# Mutating a minibinder against RecO

The starting design is a 71-residue minibinder against RecO, a DNA repair protein from Actinomycetota. Its long strand pairs with the target's backbone, while two helices rest against neighbouring strands and loops.

Target sequence: MLGSRPFGEADRIVMLFTRERGRVDAVVRGVRRTTSRWGGRLEPFNVADLVLYRGRSLHTVTSAQLVAGFPGLRARRESVAAAALVCEAAATLFPMEEAHERVFNLLGHALAQADAGFAGRAVEAPLVVGALVKLLHEAGYLPVLDRCVACGAGRVALAFSAARGGLLCEQCAGESVPISSRAIEILCSAVQCPLVELRSQLPTPAAAEALRHLHGLYQYHTGSRLRSLAFARS

Starting binder: RFGIERVRAIVLRVNEFKLAPEMKQYLINHFRSTAQRLLDKLESGKIDEAEYEEELAEAFEDFIRHYEAVR

Predicted starting complex, target first:
């Protein structure tokens, strides 16, 4: 009997962000309900120490030891939504198998803050805005927030252009997407403040507005939507 | 270099496959993405043609090994 599989057995492919090698995909063999070889160690958002058999493009997990399971994160829908958004963004912004230790640390910090908890919805959370703008910064896409990106003027900004990478004053705004002064303040704070401070800030519609602009910037550079936004908005 | 490696990792996503055709299609798409990234490196000058050909051949052999293991 060729190619048959026992009932209830499945293979998995896990997408990993590794400290040492960046984004890596690996096969996990033989996940059966009656033999818990992996003990839940390889679930989304876990941090684990792994032994890999290194392939050329696709690796195989040979052992796993849990480092952090983030039980508070898993217990709260909005924390799961935040984690999904941040992990999806990192996977797309940093798709190469090469080390990005600052990005690895940023992801770990973001997951730990989601685990500690934050008020309100993920899409209105300054923590989520902060994690996304810091990821964009590490990717080389930090928006210009202190002047008009077109003319350099310090006038009050009225619009944000993903294509130009920043704020536009009244004279340069044209048909670009409007942005409120409160959303600009949220973006500036998100760039400057550590995630632990952003976690304690209150949810606000201005953060949702800032997130929409960061998503636009993300889409411009990656060509992809953040699919986890559907879950986060539902 | 191939072999055993120890890493610290964050699990970003888990894809579970219960049907062989689903896993086979995933492996095809994974190889196509890998091949495209290698081509992009060649075109940007990060690797030369000899490196490109070697890496692509190795990625294909790795893909075939996993693809043929699907039942």
């Amino acid at each position: 009997m060729l190619g048959s599989r026992p009932f209830g057995e499945a293979d998995r492919i896990v997408m990993l962000f590794t400290r040492e090698r960046g984004r890596v995909d690996a096969v996990v063999r033989g996940v059966r309900r009656t033999t818990s070889r992996w003990g839940g160690r390889l679930e989304p958002f876990n941090v684990a120490d792994l032994v890999l058999y290194r392939g050329r493009s696709l690796h195989t997990v040979t052992s796993a030891q849990l480092v952090a399971g983030f039980p508070g994160l898993r217990a709260r829908r909005e924390s799961v939504a935040a984690a999904a958004l941040v992990c999806e963004a990192a996977a797309t912004l940093f798709p190469m198998e090469e080390a990005h230790e600052r990005v690895f640390n940023l992801l770990g910090h973001a997951l730990a803050q989601a685990d500690a908890g934050f008020a309100g919805r993920a899409v209105e959370a300054p923590l989520v805005v902060g994690a996304l703008v810091k990821l964009l910064h590490e990717a080389g896409y930090l928006p210009v927030l202190d002047r008009c990106v077109a003319c350099g003027a310090g006038r009050v900004a009225l619009a944000f252009s993903a294509a130009r990478g920043g704020l536009l004053c009244e004279q340069c705004a044209g048909e670009s997407v409007p942005i409120s002064s409160r959303a600009i303040e949220i973006l500036c704070s998100a760039v400057q403040c550590p995630l632990v401070e952003l976690r304690s800030q209150l949810p606000t519609p201005a953060a949702a507005e800032a997130l929409r602009h960061l998503h636009g910037l993300y889409q411009y550079h990656t060509g992809s939507r953040l699919r986890s936004l559907a879950f986060a908005r539902s | 270099r191939f072999g055993i490696e120890r890493v610290r990792a964050i699990v970003l996503r888990v894809n579970e496959f219960k049907l062989a055709p689903e896993m086979k299609q995933y492996l095809i798409n994974h190889f196509r993405s890998t091949a495209q990234r290698l081509l992009d490196k060649l075109e940007s000058g990060k690797i030369d043609e000899a490196e490109y050909e070697e890496e692509l051949a190795e990625a294909f052999e790795d893909f075939i090994r996993h693809y043929e293991a699907v039942r």

Target residues are always called out as such; all others belong to the binder. V7, I10, V11 and L12 meet largely hydrophobic surfaces, Y26 covers target I13, and H30, E58, D62 and H66 line the target's G55–L58 loop.

Every structure and binding outcome here, however plausible, is computed rather than measured. Each candidate is compared with its parent, the best design so far, and only improvements are carried forward.

## Y26L + R37N + D62E

Do these mutations cost any binding?

Prediction: Yes, binding is lost. L26 only grazes target I13, which tyrosine covered, and N37 lets go of target M96. E62 adds loop contacts, apparently too little to compensate.

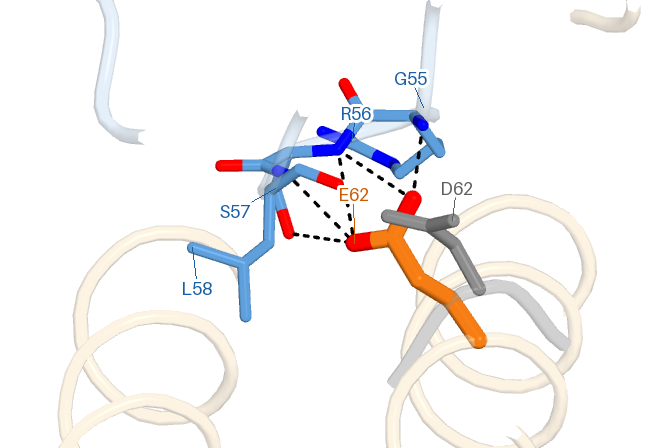
D62E beside target G55, R56, S57 and L58, with the old side chain gray, the new one orange and target residues blue. Throughout, dashed lines are the polar contacts of just the one model drawn; some don't hold up in repeat predictions, and the text doesn't count them.

## I10V + E16R + Y26W

Does this trio compromise binding relative to the parent?

Prediction: No, it improves binding and becomes the parent. R16 forms a salt bridge with target E43, despite lying near positive target R12. The larger W26 reaches target D25 and L58 as well as I13, while V10 keeps target F104 but loses L107. No single mutation can take the credit.

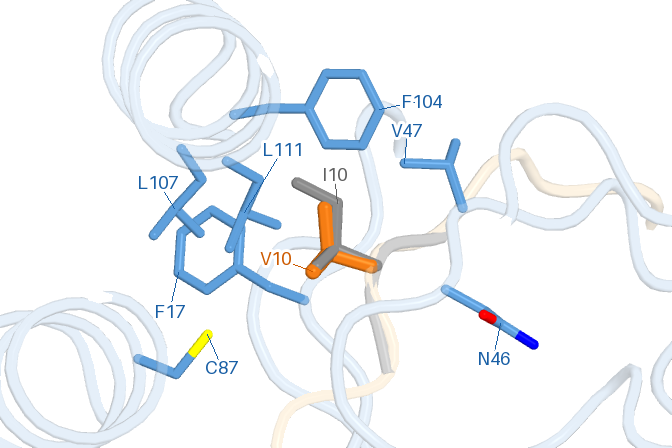
I10V among target F17, F104, L107 and L111.

## W26Y + R65F

Following these mutations, how does binding compare with the parent's?

Prediction: It is worse. Y26 keeps target I13 but no longer reaches target D25 or L58. Position 65 hardly meets the target before or after, so the smaller ring at 26 may contribute.

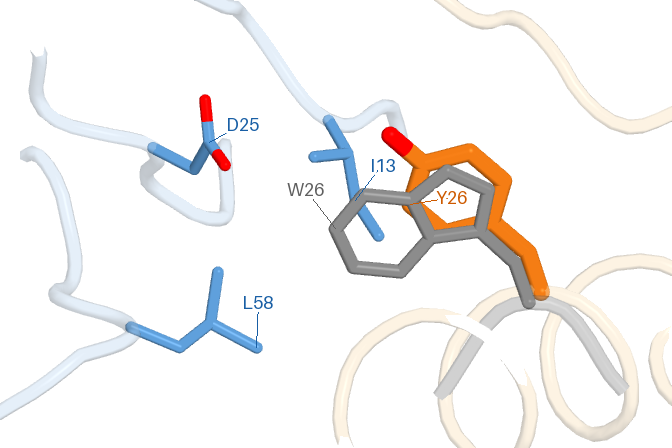
W26Y beside target I13, D25 and L58.

## G3I + A69Y

Is there a binding cost to this pair?

Prediction: No, binding holds. I3 keeps its backbone hydrogen bond to target R54 and now leans against it, and Y69 rests on target R29, which alanine only brushed. The added contact brings no clear benefit.

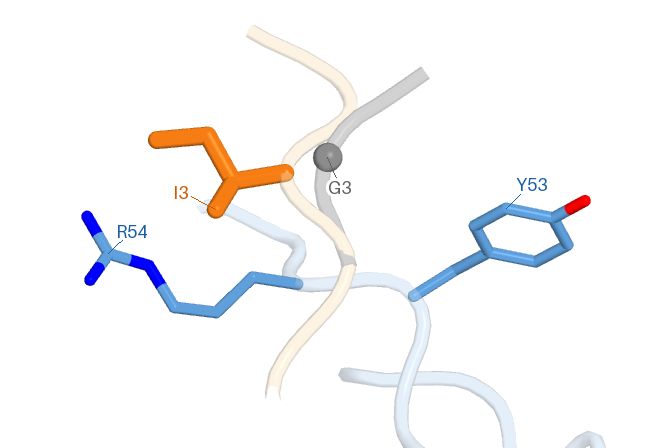
G3I beside target Y53 and R54.

## H30N + D62S

Do these mutations compromise binding?

Prediction: Yes, severely. H30 touched target S57 and L58, while D62 touched target R56 and hydrogen-bonded to the backbone of target L58. Neither smaller replacement keeps a lasting contact, and R16 loses its salt bridge. Holding this loop probably matters.

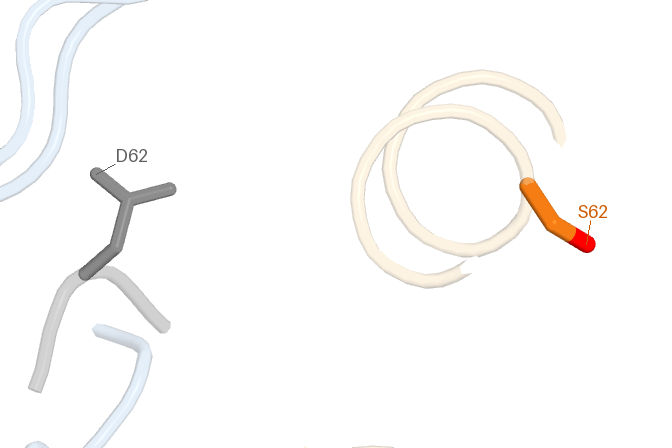
D62S, with the old binder laid onto the new pose.

## N15Y + W26I

With this pair, how does the candidate compare with the parent?

Prediction: It binds worse. Y15 adds packing against target I13 and M15, but I26 loses all of tryptophan's contacts and the binder shifts. As with leucine earlier, an aliphatic side chain may be a poor substitute for a ring.

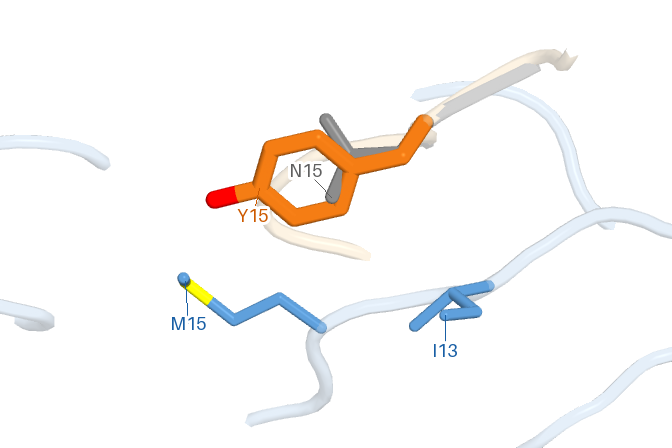
N15Y beside target I13 and M15.

## L12N + F17Y

Does this pair cost any binding?

Prediction: Yes, a great deal. No reliable pose emerges, so the new contacts are unknown. L12 sat among target M15, L16, F17, R23, C87 and A91, a mostly nonpolar pocket that probably suits asparagine badly, though F17Y may also contribute.

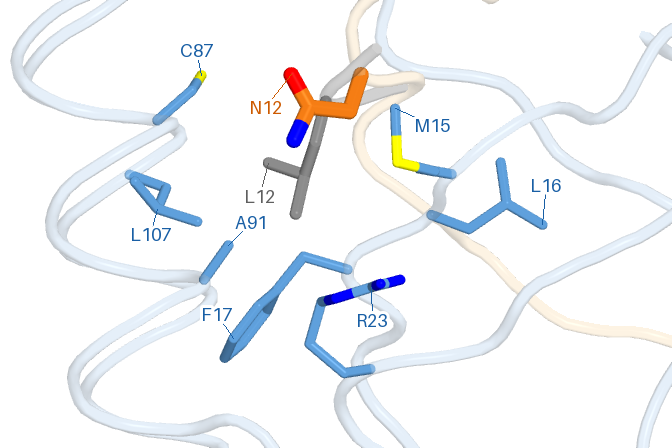
L12N with target M15, L16, F17, C87 and A91.

## R1A + R16M

Is binding compromised by these mutations?

Prediction: Yes, it is. Neutral M16 cannot form the salt bridge to target E43 and also leaves target R12. Position 1 is peripheral either way, making the lost bridge the likelier cause.

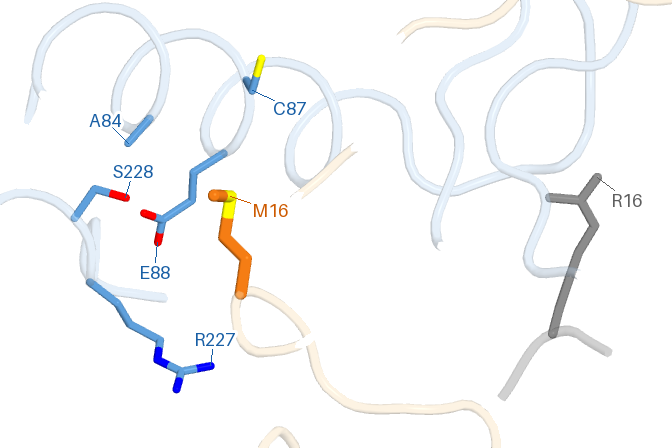
R16M near target E88, R227 and S228, with the old binder laid onto the new pose.

## R1M + W26F

After these mutations, how does the candidate compare?

Prediction: It binds comparably, and the parent stays. F26 keeps target I13 but loses target D25 and L58, while M1 gains contact with target R54. Either tryptophan's extra reach is dispensable or M1 makes up for it.

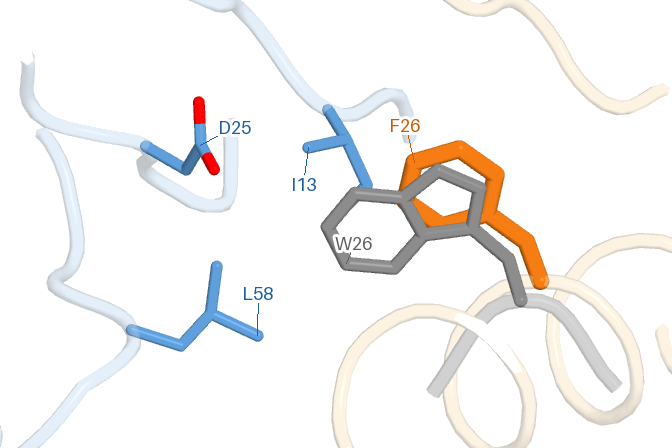
W26F beside target I13, D25 and L58.

## R16Y + E58K + D62L

Does this trio cost any binding?

Prediction: Yes, binding drops. Y16 trades the salt bridge with target E43 for a hydrogen bond. K58 puts positive charge beside target R56, glutamate's former partner, and L62 loses the hydrogen bond to target L58. Any of these could contribute.

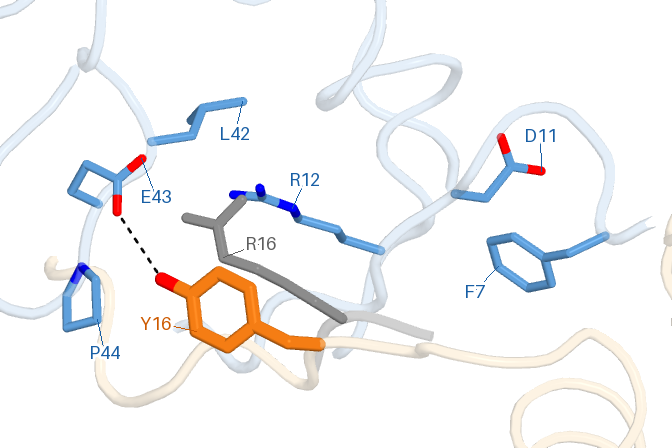
R16Y near target R12, E43 and P44.

## T34A + E58R

Does this pair compromise binding relative to the parent?

Prediction: Yes, greatly. A34 lacks the hydroxyl that bonded to target S57, and R58 turns a salt bridge with target R56 into a meeting of like charges. The binder shifts, plausibly because both mutations loosen the same loop contact.

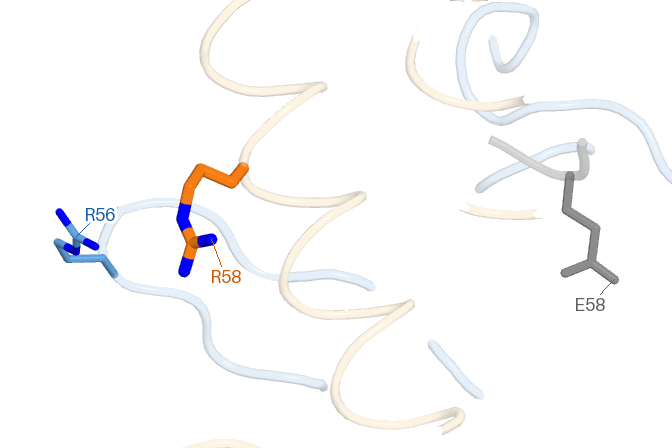
E58R beside target R56, with the old binder laid onto the new pose.

## E5A + D62N + R65F

Following these mutations, how does binding compare?

Prediction: It is about the same. A5 gives up a salt bridge to target R21 but keeps its backbone pairing with target L52. N62, polar and similar in size to aspartate, hydrogen-bonds to target S57 and L58. F65 remains at the margin.

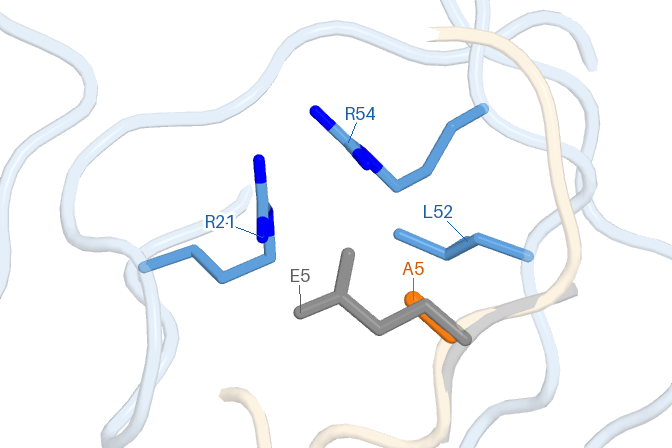
E5A beside target R21, L52 and R54.

## F17Y + L19P

Do these mutations carry a binding cost?

Prediction: Yes, a large one. The ring at 17 moves from target I13 to target A10, R12 and R32, and R16 loses its salt bridge. Position 19 stays off the target, but proline's restricted backbone may reshape the binder's loop.

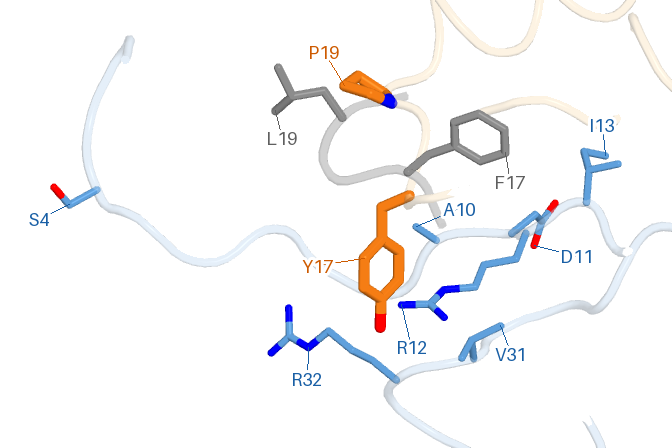
F17Y + L19P near target A10, R12, I13 and R32.

## R8Q + L12I

Does this pair compromise binding?

Prediction: No, it matches the parent. Q8 replaces the salt bridge to target D49 with hydrogen bonds to target D49 and R19, removing a like-charge pairing with the latter. I12 touches less of its pocket but remains hydrophobic. Gains and losses may cancel.

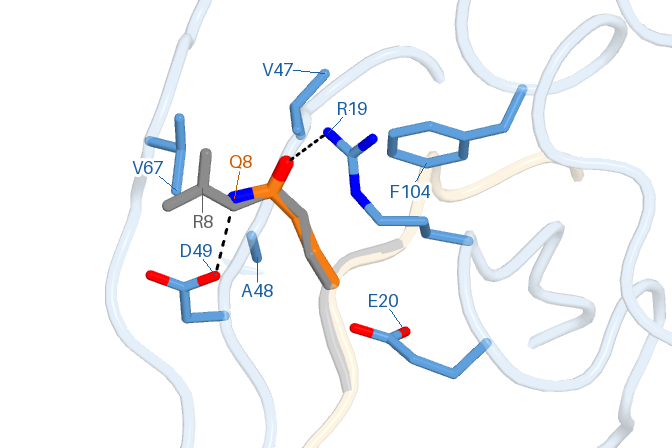
R8Q among target R19, V47, D49 and F104.

## R13L + E58D

With these mutations, how does the candidate compare with the parent?

Prediction: It binds worse. L13 still meets target M15 and D58 still pairs with target R56, so their contacts do not explain the result. Elsewhere, H66 loses its hydrogen bond to target L58 and M23 leaves target D11.

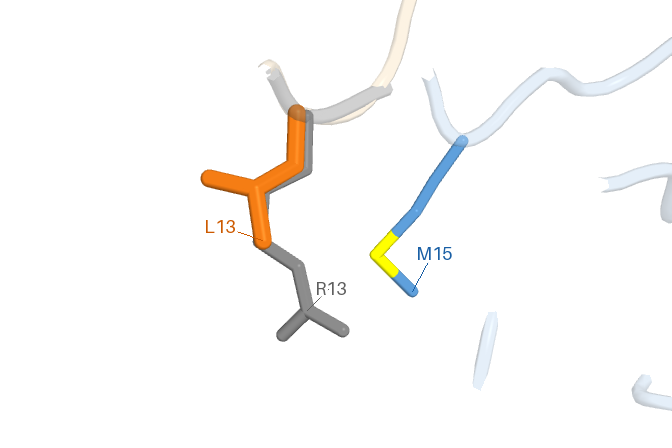
R13L beside target M15.

## E5A + E55Y

Does this pair cost any binding?

Prediction: No, it gains binding and becomes the parent. A5 again loses the bridge to target R21. Y55 lies against target R56, where glutamate made no lasting contact. Aromatic rings pack well on arginine, and E5A appeared earlier without a gain, so Y55 is a plausible but unisolated cause.

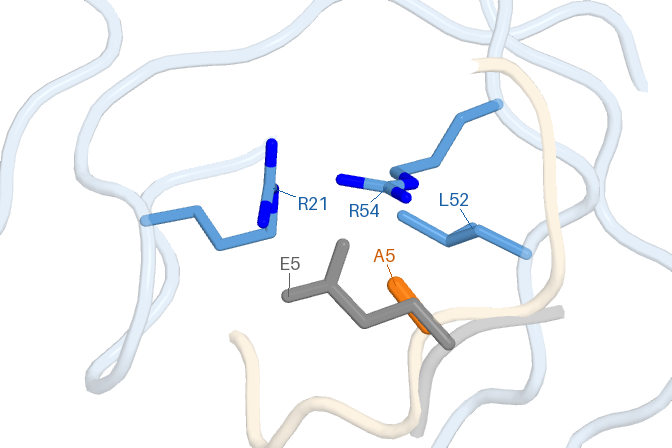
E5A near target R21, L52 and R54.

## N15F + L38Y + L42Y

Does this trio compromise binding?

Prediction: Yes, severely. F15 adds packing on target I13 and M15, but the binder shifts and its strand loses contacts with target R23, Y53 and R54. Positions 38 and 42 stay off the target, so the bulkier tyrosines may disturb the binder's own fold.

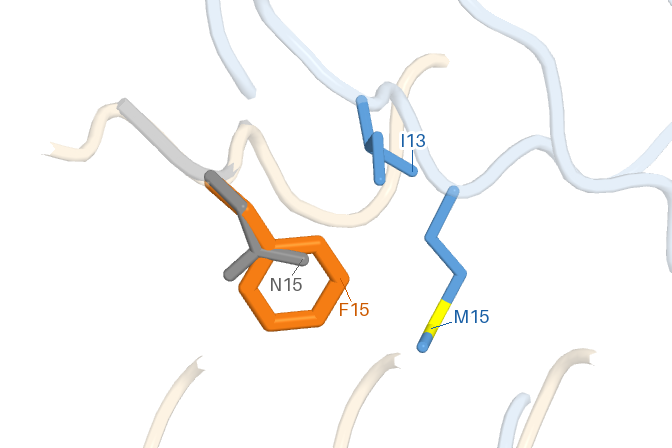
N15F beside target I13 and M15.

## N15F + L19N

Following this pair, how does binding compare with the parent's?

Prediction: It is better, and both mutations are kept. F15 retains asparagine's backbone bond to target I13 and covers nonpolar target I13 and M15. N19 stays off the target, though it could help indirectly. This suggests that the tyrosines caused the previous candidate's loss.

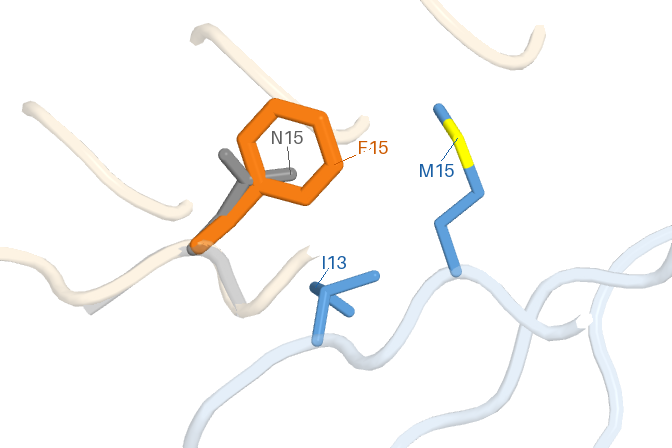
N15F near target I13 and M15.

## What RecO wants from a binder

The best design carries E5A + I10V + N15F + E16R + L19N + Y26W + E55Y. It is predicted to bind far better than the start, with a confidently modelled interface.

Final binder: RFGIARVRAVVLRVFRFKNAPEMKQWLINHFRSTAQRLLDKLESGKIDEAEYEEYLAEAFEDFIRHYEAVR

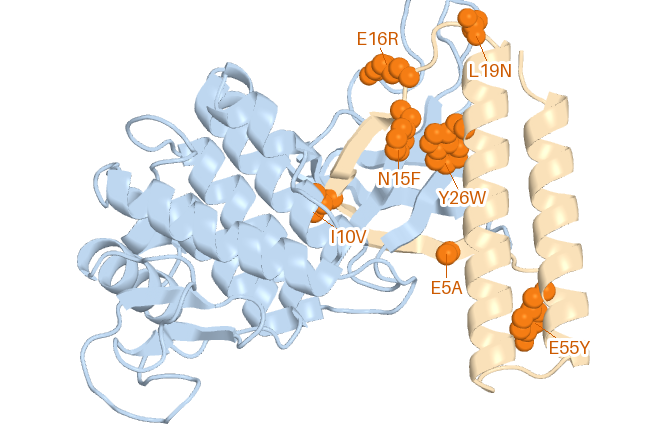
The final complex, with the target pale blue, the binder pale orange and side chains that differ from the start as orange spheres.

The predictions favor a backbone-paired strand with hydrophobic side chains at 7, 10, 11 and 12, phenylalanine at 15 over target I13 and M15, and arginine at 16 facing target E43. They also favor keeping F17 and an aromatic ring, tryptophan or possibly phenylalanine, at 26 against target I13.

Along the target's G55–L58 loop, they favor H30, T34 and H66, aspartate or asparagine at 62, and Y55 and E58 beside target R56.

Since mutations came in groups, what to avoid is inferred: a polar residue at 12, proline at 19, aliphatic residues at 26, smaller side chains at 30 and 62, tyrosines at 38 and 42, and positive charge at 58.